Q: A tryptophan sits among phenylalanines on the strands of this site. The target is a peptidase S24/S26A/S26B/S26C domain-containing protein from Bacteroidales, possibly just one domain of it, and the design is a 71-residue minibinder.

Target: MADIDDLKQFRPVIDLNAELVRHPEATFYGRVAGDSLSDAGLHDGDVLVIDRSLEPSDGSLVVCFADGEFRAGYMSVRRDGVWLVPAAGDRGAVRLDGEGRVPVWGVVTYVIKNVSP

Starting binder: MKVEILTKVKKTENGYKLFKRVRLEDENGKVKRSIELEAFAKNEKELEKLMKWADEFQEEAQKEFEKRLEQ

The predicted pose of the binder on its target:
Amino acid sequence: MADIDDLKQFRPVIDLNAELVRHPEATFYGRVAGDSLSDAGLHDGDVLVIDRSLEPSDGSLVVCFADGEFRAGYMSVRRDGVWLVPAAGDRGAVRLDGEGRVPVWGVVTYVIKNVSP
Amino acid sequence: MKVEILTKVKKTENGYKLFKRVRLEDENGKVKRSIELEAFAKNEKELEKLMKWADEFQEEAQKEFEKRLEQ
């Protein structure tokens, strides 16, 4: 008869549920379709783990709605304000604070990429 | 163009699966924008919280996609 202490020896080093789902009541999964988020380095088939309960900070990958689009990018806290910056430089940066600001909908905590050929 | 919305809740062995899709389609039915979210809840209390945020997502997505209709 297997002892319960013996079973505890087989805990995984990486538990994807524990790592990915920190706030189950606030976590969503989005799949990127086409090239709509390519400016953020997110490509067709990528899966985003999005946590609505997290406060975004400098360097957070976030999603929002701007200019009639669903967008993603990195939050950059600067002297002149808070910005959503594409993965490849400042072209197309969008203001996240101040008048006319674009609210963050959620923080992306993980991107799951299928890299198989 | 028009905004199409699909919401599904499926009871599963371990709880519930929530699916929401918001699409912008042209008059021929061609999809111009599509956003899909999934979430999983272990019980009805979690499902209610997730549904509230999914409804907010839908409202924001529809509002932004409708801006494209004005162009």

How do they meet?

A: The binder's third strand pairs with the target's backbone at Y29, while its helix lies across the target's F28, F65, F70 and that tryptophan, W105. All structures and outcomes here are a model's predictions, plausible but not checked by experiment. Changes are always to the binder, and each mutant is made from, and compared with, the running best.

Q: What does E60L, on the helix, do?

A: It is predicted to be beneficial, and becomes the running best. The glutamate touches the target's F65, whereas leucine reaches both F65 and W105. A nonpolar side chain probably suits these rings better than a charged one.

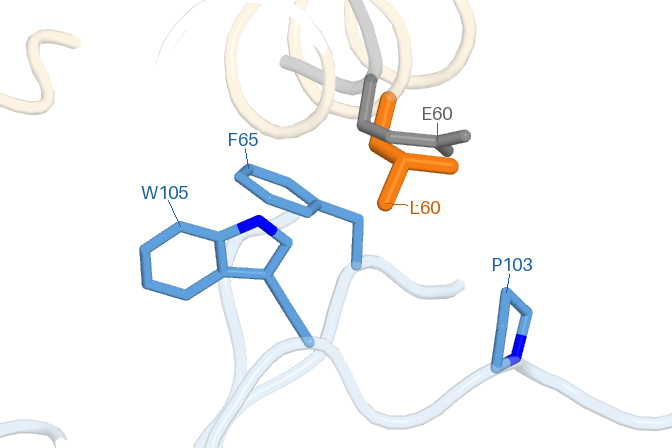
E60L beside the target's F65, P103 and W105, with the old side chain gray, the new one orange and target residues blue. Here and below, any dashes link polar atoms that lie close in one sampled model; a bond that most other predictions lack is treated as absent in the text.

Q: And E38R on the third strand, with F57L on the helix?

A: This mutant is far less likely to bind, by the model. Arginine keeps the backbone hydrogen bond to the target's Y29. Binder F57 touches the target's F65, F70 and W105, but leucine misses F70, and binder L60 loses W105. The smaller side chain may underfill this patch, though neither change is tested alone.

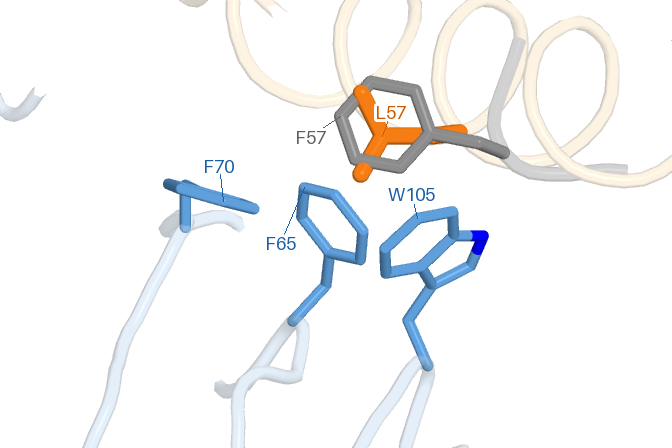
F57L with the target's F65, F70 and W105.

Q: Suppose F57L comes with R33G, on the third strand?

A: That is predicted to be strongly deleterious. Glycine gives up the salt bridge to the target's E69, and leucine again reaches only two of the three rings, this time missing F65. Binder E64 also loses its hydrogen bonds to the backbone of the target's D67 and G68.

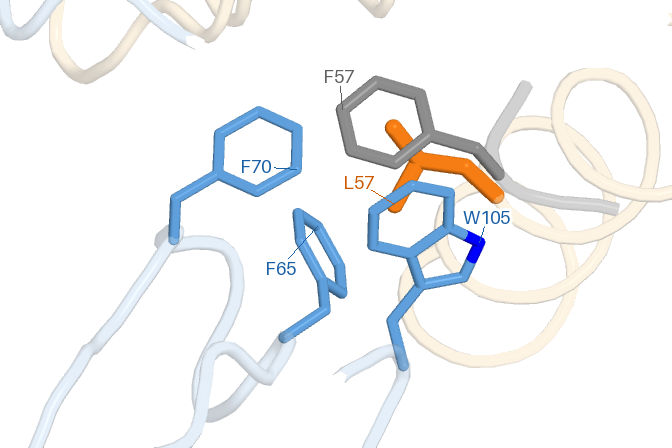
F57L near the target's F65, F70 and W105.

Q: What about A39P, in the same strand?

A: The model makes binding much less likely, and cannot place the binder reliably. The alanine rests against the target's F28. Proline lacks a backbone NH and restricts the chain, so it may distort the strand next to the pairing with the target's Y29.

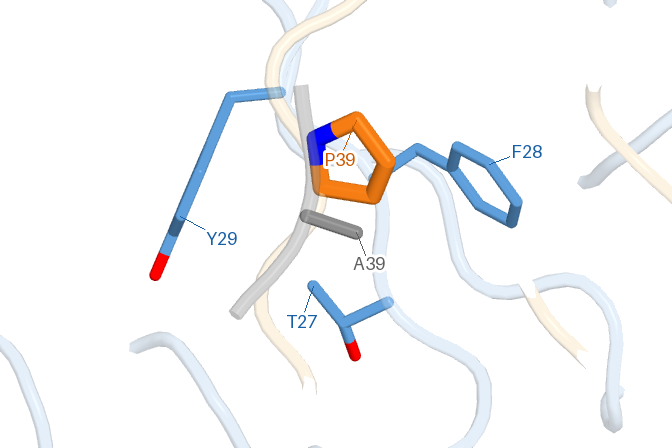
A39P by the target's T27, F28 and Y29.

Q: How do F57W and L60V fare on the helix?

A: Together they are predicted to be highly deleterious. Tryptophan keeps the target's F65 and W105 but loses F70, and the shorter valine keeps only F65. A larger ring at binder position 57 does not guarantee wider coverage.

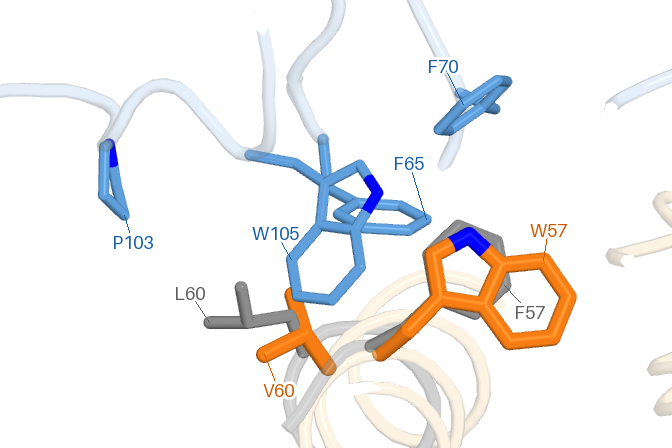
F57W and L60V with the target's F65, F70, P103 and W105.

Q: And F57I with L60M?

A: By the model, this mutant is far less likely to bind. No dependable arrangement emerges, so there are no new contacts to inspect. Both replacements are hydrophobic, which suggests that the target's aromatic patch also demands the right shape.

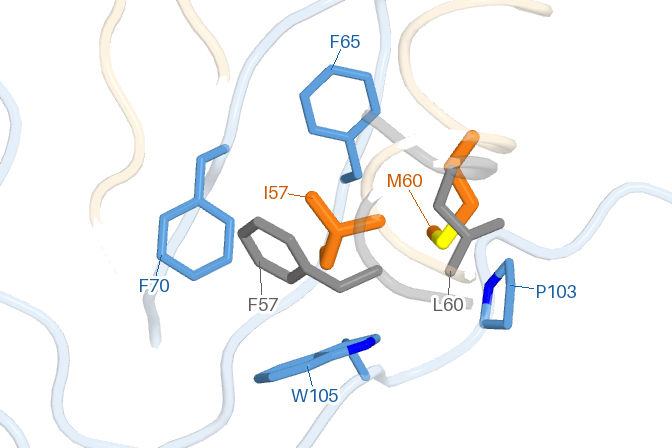
F57I and L60M near the target's F65, F70, P103 and W105.

Q: What happens with E38G and A39V on the third strand?

A: The pair is predicted to be severely deleterious, and the binder's position becomes uncertain. Glycine might loosen the strand where it bonds to the target's Y29, or valine might crowd the target's F28.

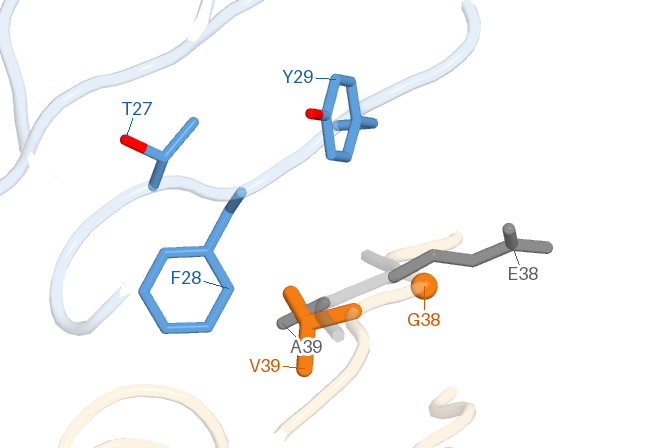
E38G and A39V beside the target's T27, F28 and Y29.

Q: What of L50K and W53D, on the helix?

A: The mutant is more likely to bind, by the model, and takes over as the running best. Leucine lies against the target's E25, A26 and F28. Lysine keeps E25 and F28 and adds hydrogen bonds to the backbone of P24 and T27. Aspartate preserves the tryptophan's contacts with the target's F28 and R52, adding a salt bridge to R52 and a backbone hydrogen bond to W105. This polar edge seems to reward complementary charges, though the credit cannot be divided.

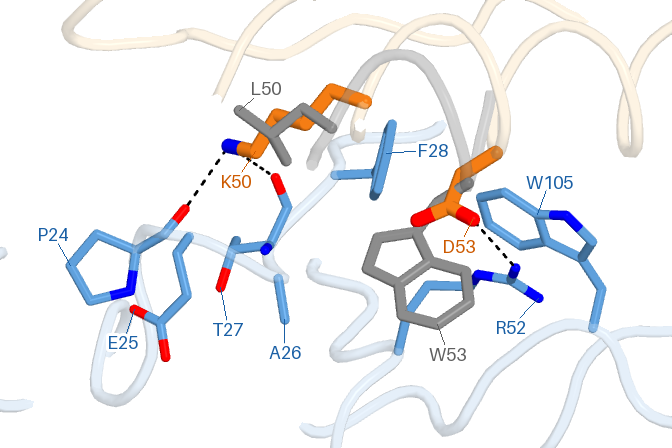
L50K and W53D among the target's P24, E25, A26, T27, F28, R52 and W105.

Q: And R33G with E36I, both on the third strand?

A: These are predicted to be deleterious. Glycine removes the salt bridge to the target's E69. Isoleucine keeps the backbone pairing with the target's R31 but drops the glutamate's salt bridge to it. A few new contacts elsewhere apparently fail to compensate.

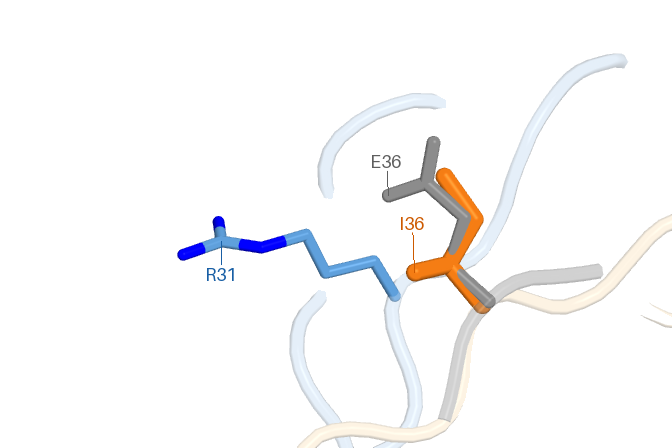
E36I next to the target's R31.

Q: What does K50E do on the helix?

A: Binding becomes far less likely, by the model. Glutamate still touches the target's E25 and F28, but cannot donate lysine's hydrogen bonds to the backbone of P24 and T27. It also brings negative charge beside the target's E25, as binder E46 now does too. Both effects plausibly contribute.

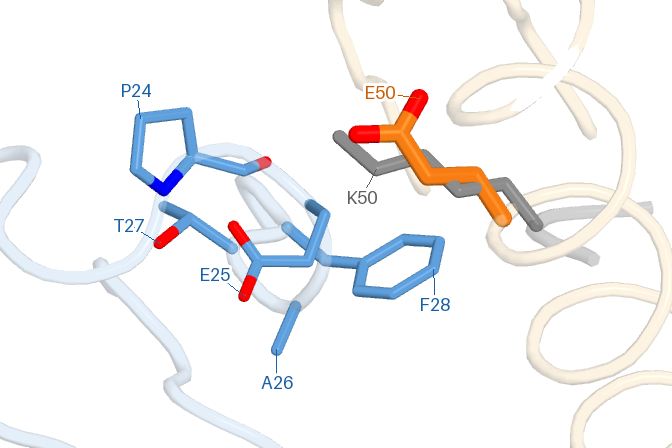
K50E with the target's P24, E25, A26, T27 and F28.

Q: How about E64N and F65S, late in the helix?

A: The combination is predicted to be deleterious. The shorter asparagine loses contact with the target's A66 and the hydrogen bonds to its D67 and G68 backbone. The binder's own F65 only grazes the target, as does serine, so the visible loss is mainly at position 64, although either change could matter.

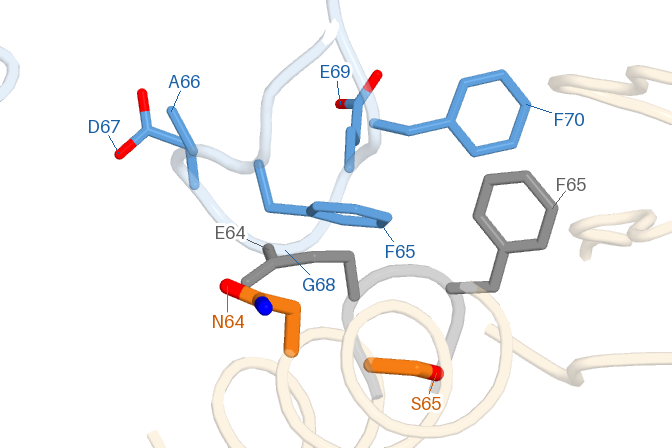
E64N and F65S by the target's F65, A66, D67, G68, E69 and F70.

Q: And L37I, on the third strand?

A: It is predicted to be neutral, and is not kept. Both isomers fit against the target's F28 and W105. Binder L60 regains W105 while binder E36 loses its backbone bond to the target's R31, perhaps an even trade.

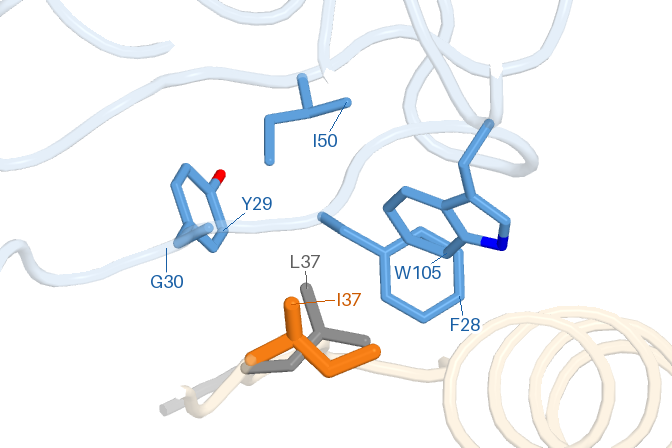
L37I with the target's F28, Y29, G30, I50 and W105.

Q: What if L37I is joined by A61G on the helix?

A: This mutant is predicted to be beneficial, and becomes the running best. Isoleucine again meets the target's F28 and W105, while glycine mostly gives up alanine's contact with F65. Binder I35, F40 and L60 gain contacts with the target's F65, Y29 and P103, respectively. Since L37I alone is neutral, A61G appears to matter, perhaps by letting its neighbors settle closer.

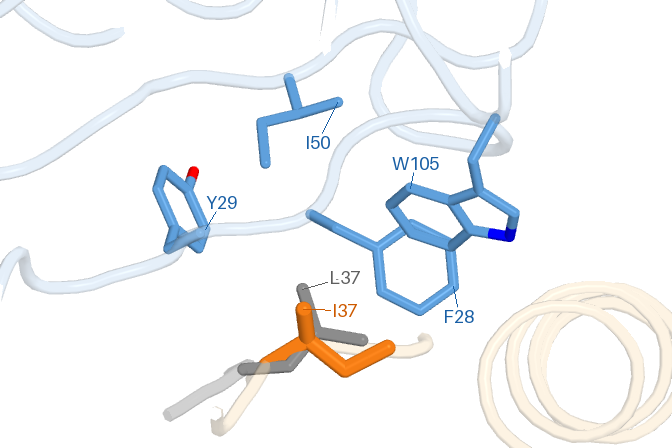
L37I against the target's F28, Y29, I50 and W105.

Q: What follows from I35V on the third strand and D53R on the helix?

A: The model rates this mutant less likely to bind. Valine retains isoleucine's contacts with the target's F65 and F70. Arginine replaces the salt bridge to the target's R52 with a nearby like charge, and the backbone bond to W105 disappears. Repulsion is the likelier cause, though it is not isolated.

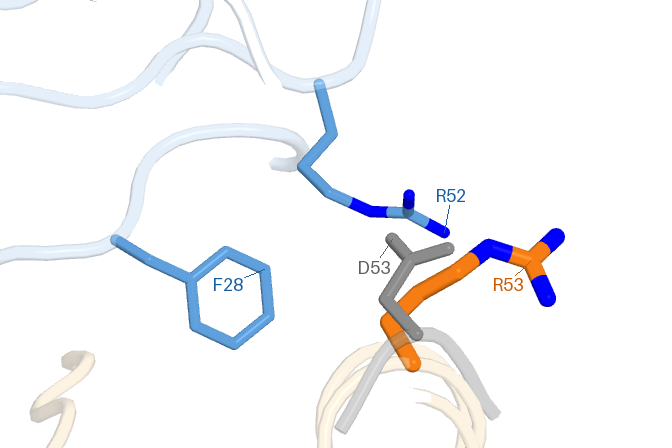
D53R with the target's F28 and R52.

Q: And L18H, on the second strand?

A: It is predicted to be deleterious. Leucine only brushes the target's F28, and histidine makes no lasting contact. So small a difference explains little; the binder's own core may be disturbed.

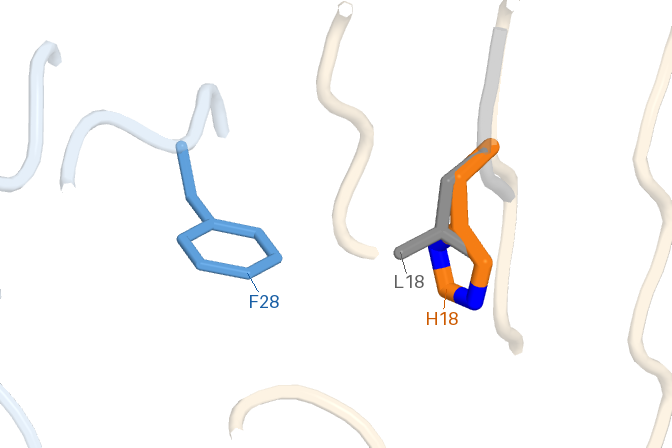
L18H near the target's F28.

Q: How do E56R and L60I do on the helix?

A: They leave the binder much less likely to bind, by the model. Arginine loses both the glutamate's salt bridge to the target's R52 and its contact with W105. Isoleucine keeps the target's F65 but misses P103 and W105, as though a side chain branched near the backbone cannot match leucine's reach.

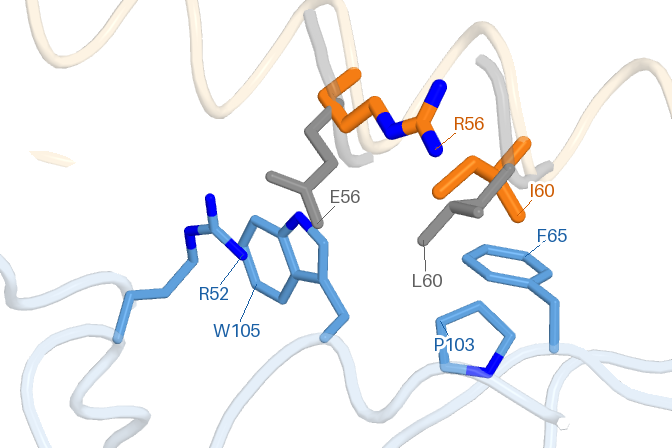
E56R and L60I with the target's R52, F65, P103 and W105.

Q: What about E36V with A39V, on the third strand?

A: The pair is predicted to be strongly deleterious, with no trustworthy placement of the binder. Binder E36 has only faint contacts with the target in the running best, while A39 sits against the target's F28. A39V appears in two mutants with this outcome, hinting at crowding there, but never on its own.

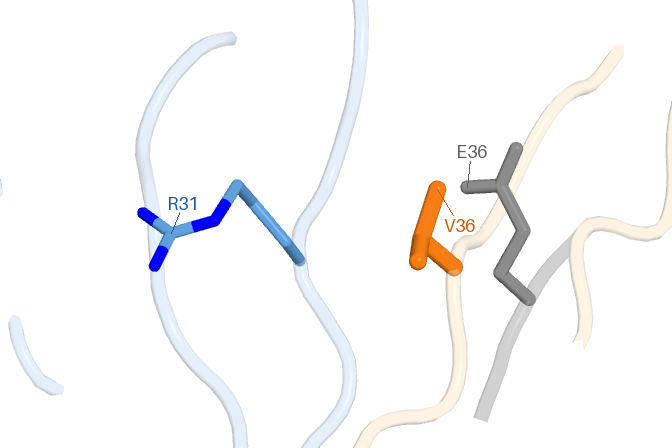
E36V beside the target's R31.

Q: Which design is best overall?

A: The one carrying L37I, L50K, W53D, E60L and A61G. By the model, it is far more likely to bind than the start, and its interface is predicted with confidence.

Final binder: MKVEILTKVKKTENGYKLFKRVRLEDENGKVKRSIEIEAFAKNEKELEKKMKDADEFQELGQKEFEKRLEQ

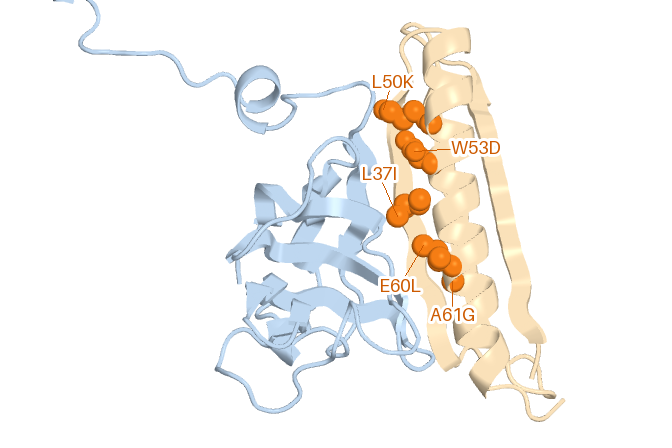
The final complex, with the target pale blue, the binder pale orange and side chains that differ from the start as orange spheres.

Q: What does this target want from a binder?

A: The predictions favor a well-fitted hydrophobic center, with binder F57 and L60 on the target's F65, F70, P103 and W105, supported by I35 and either leucine or isoleucine at 37. They favor an intact strand pairing from binder position 38 to the target's Y29, a small alanine at 39 and, alongside I37, glycine at 61.

Around that center, they favor complementary polar groups on the binder: K50 by the target's P24 to T27 backbone, D53 and E56 facing its R52, R33 and R68 facing its E69, and E64 reaching its D67 and G68 backbone.

They disfavor proline at binder position 39, glutamate at 50 and histidine at 18. On the less certain evidence of paired changes, they also argue against valine at 39, arginine at 53 or 56, and reshaping F57 or L60.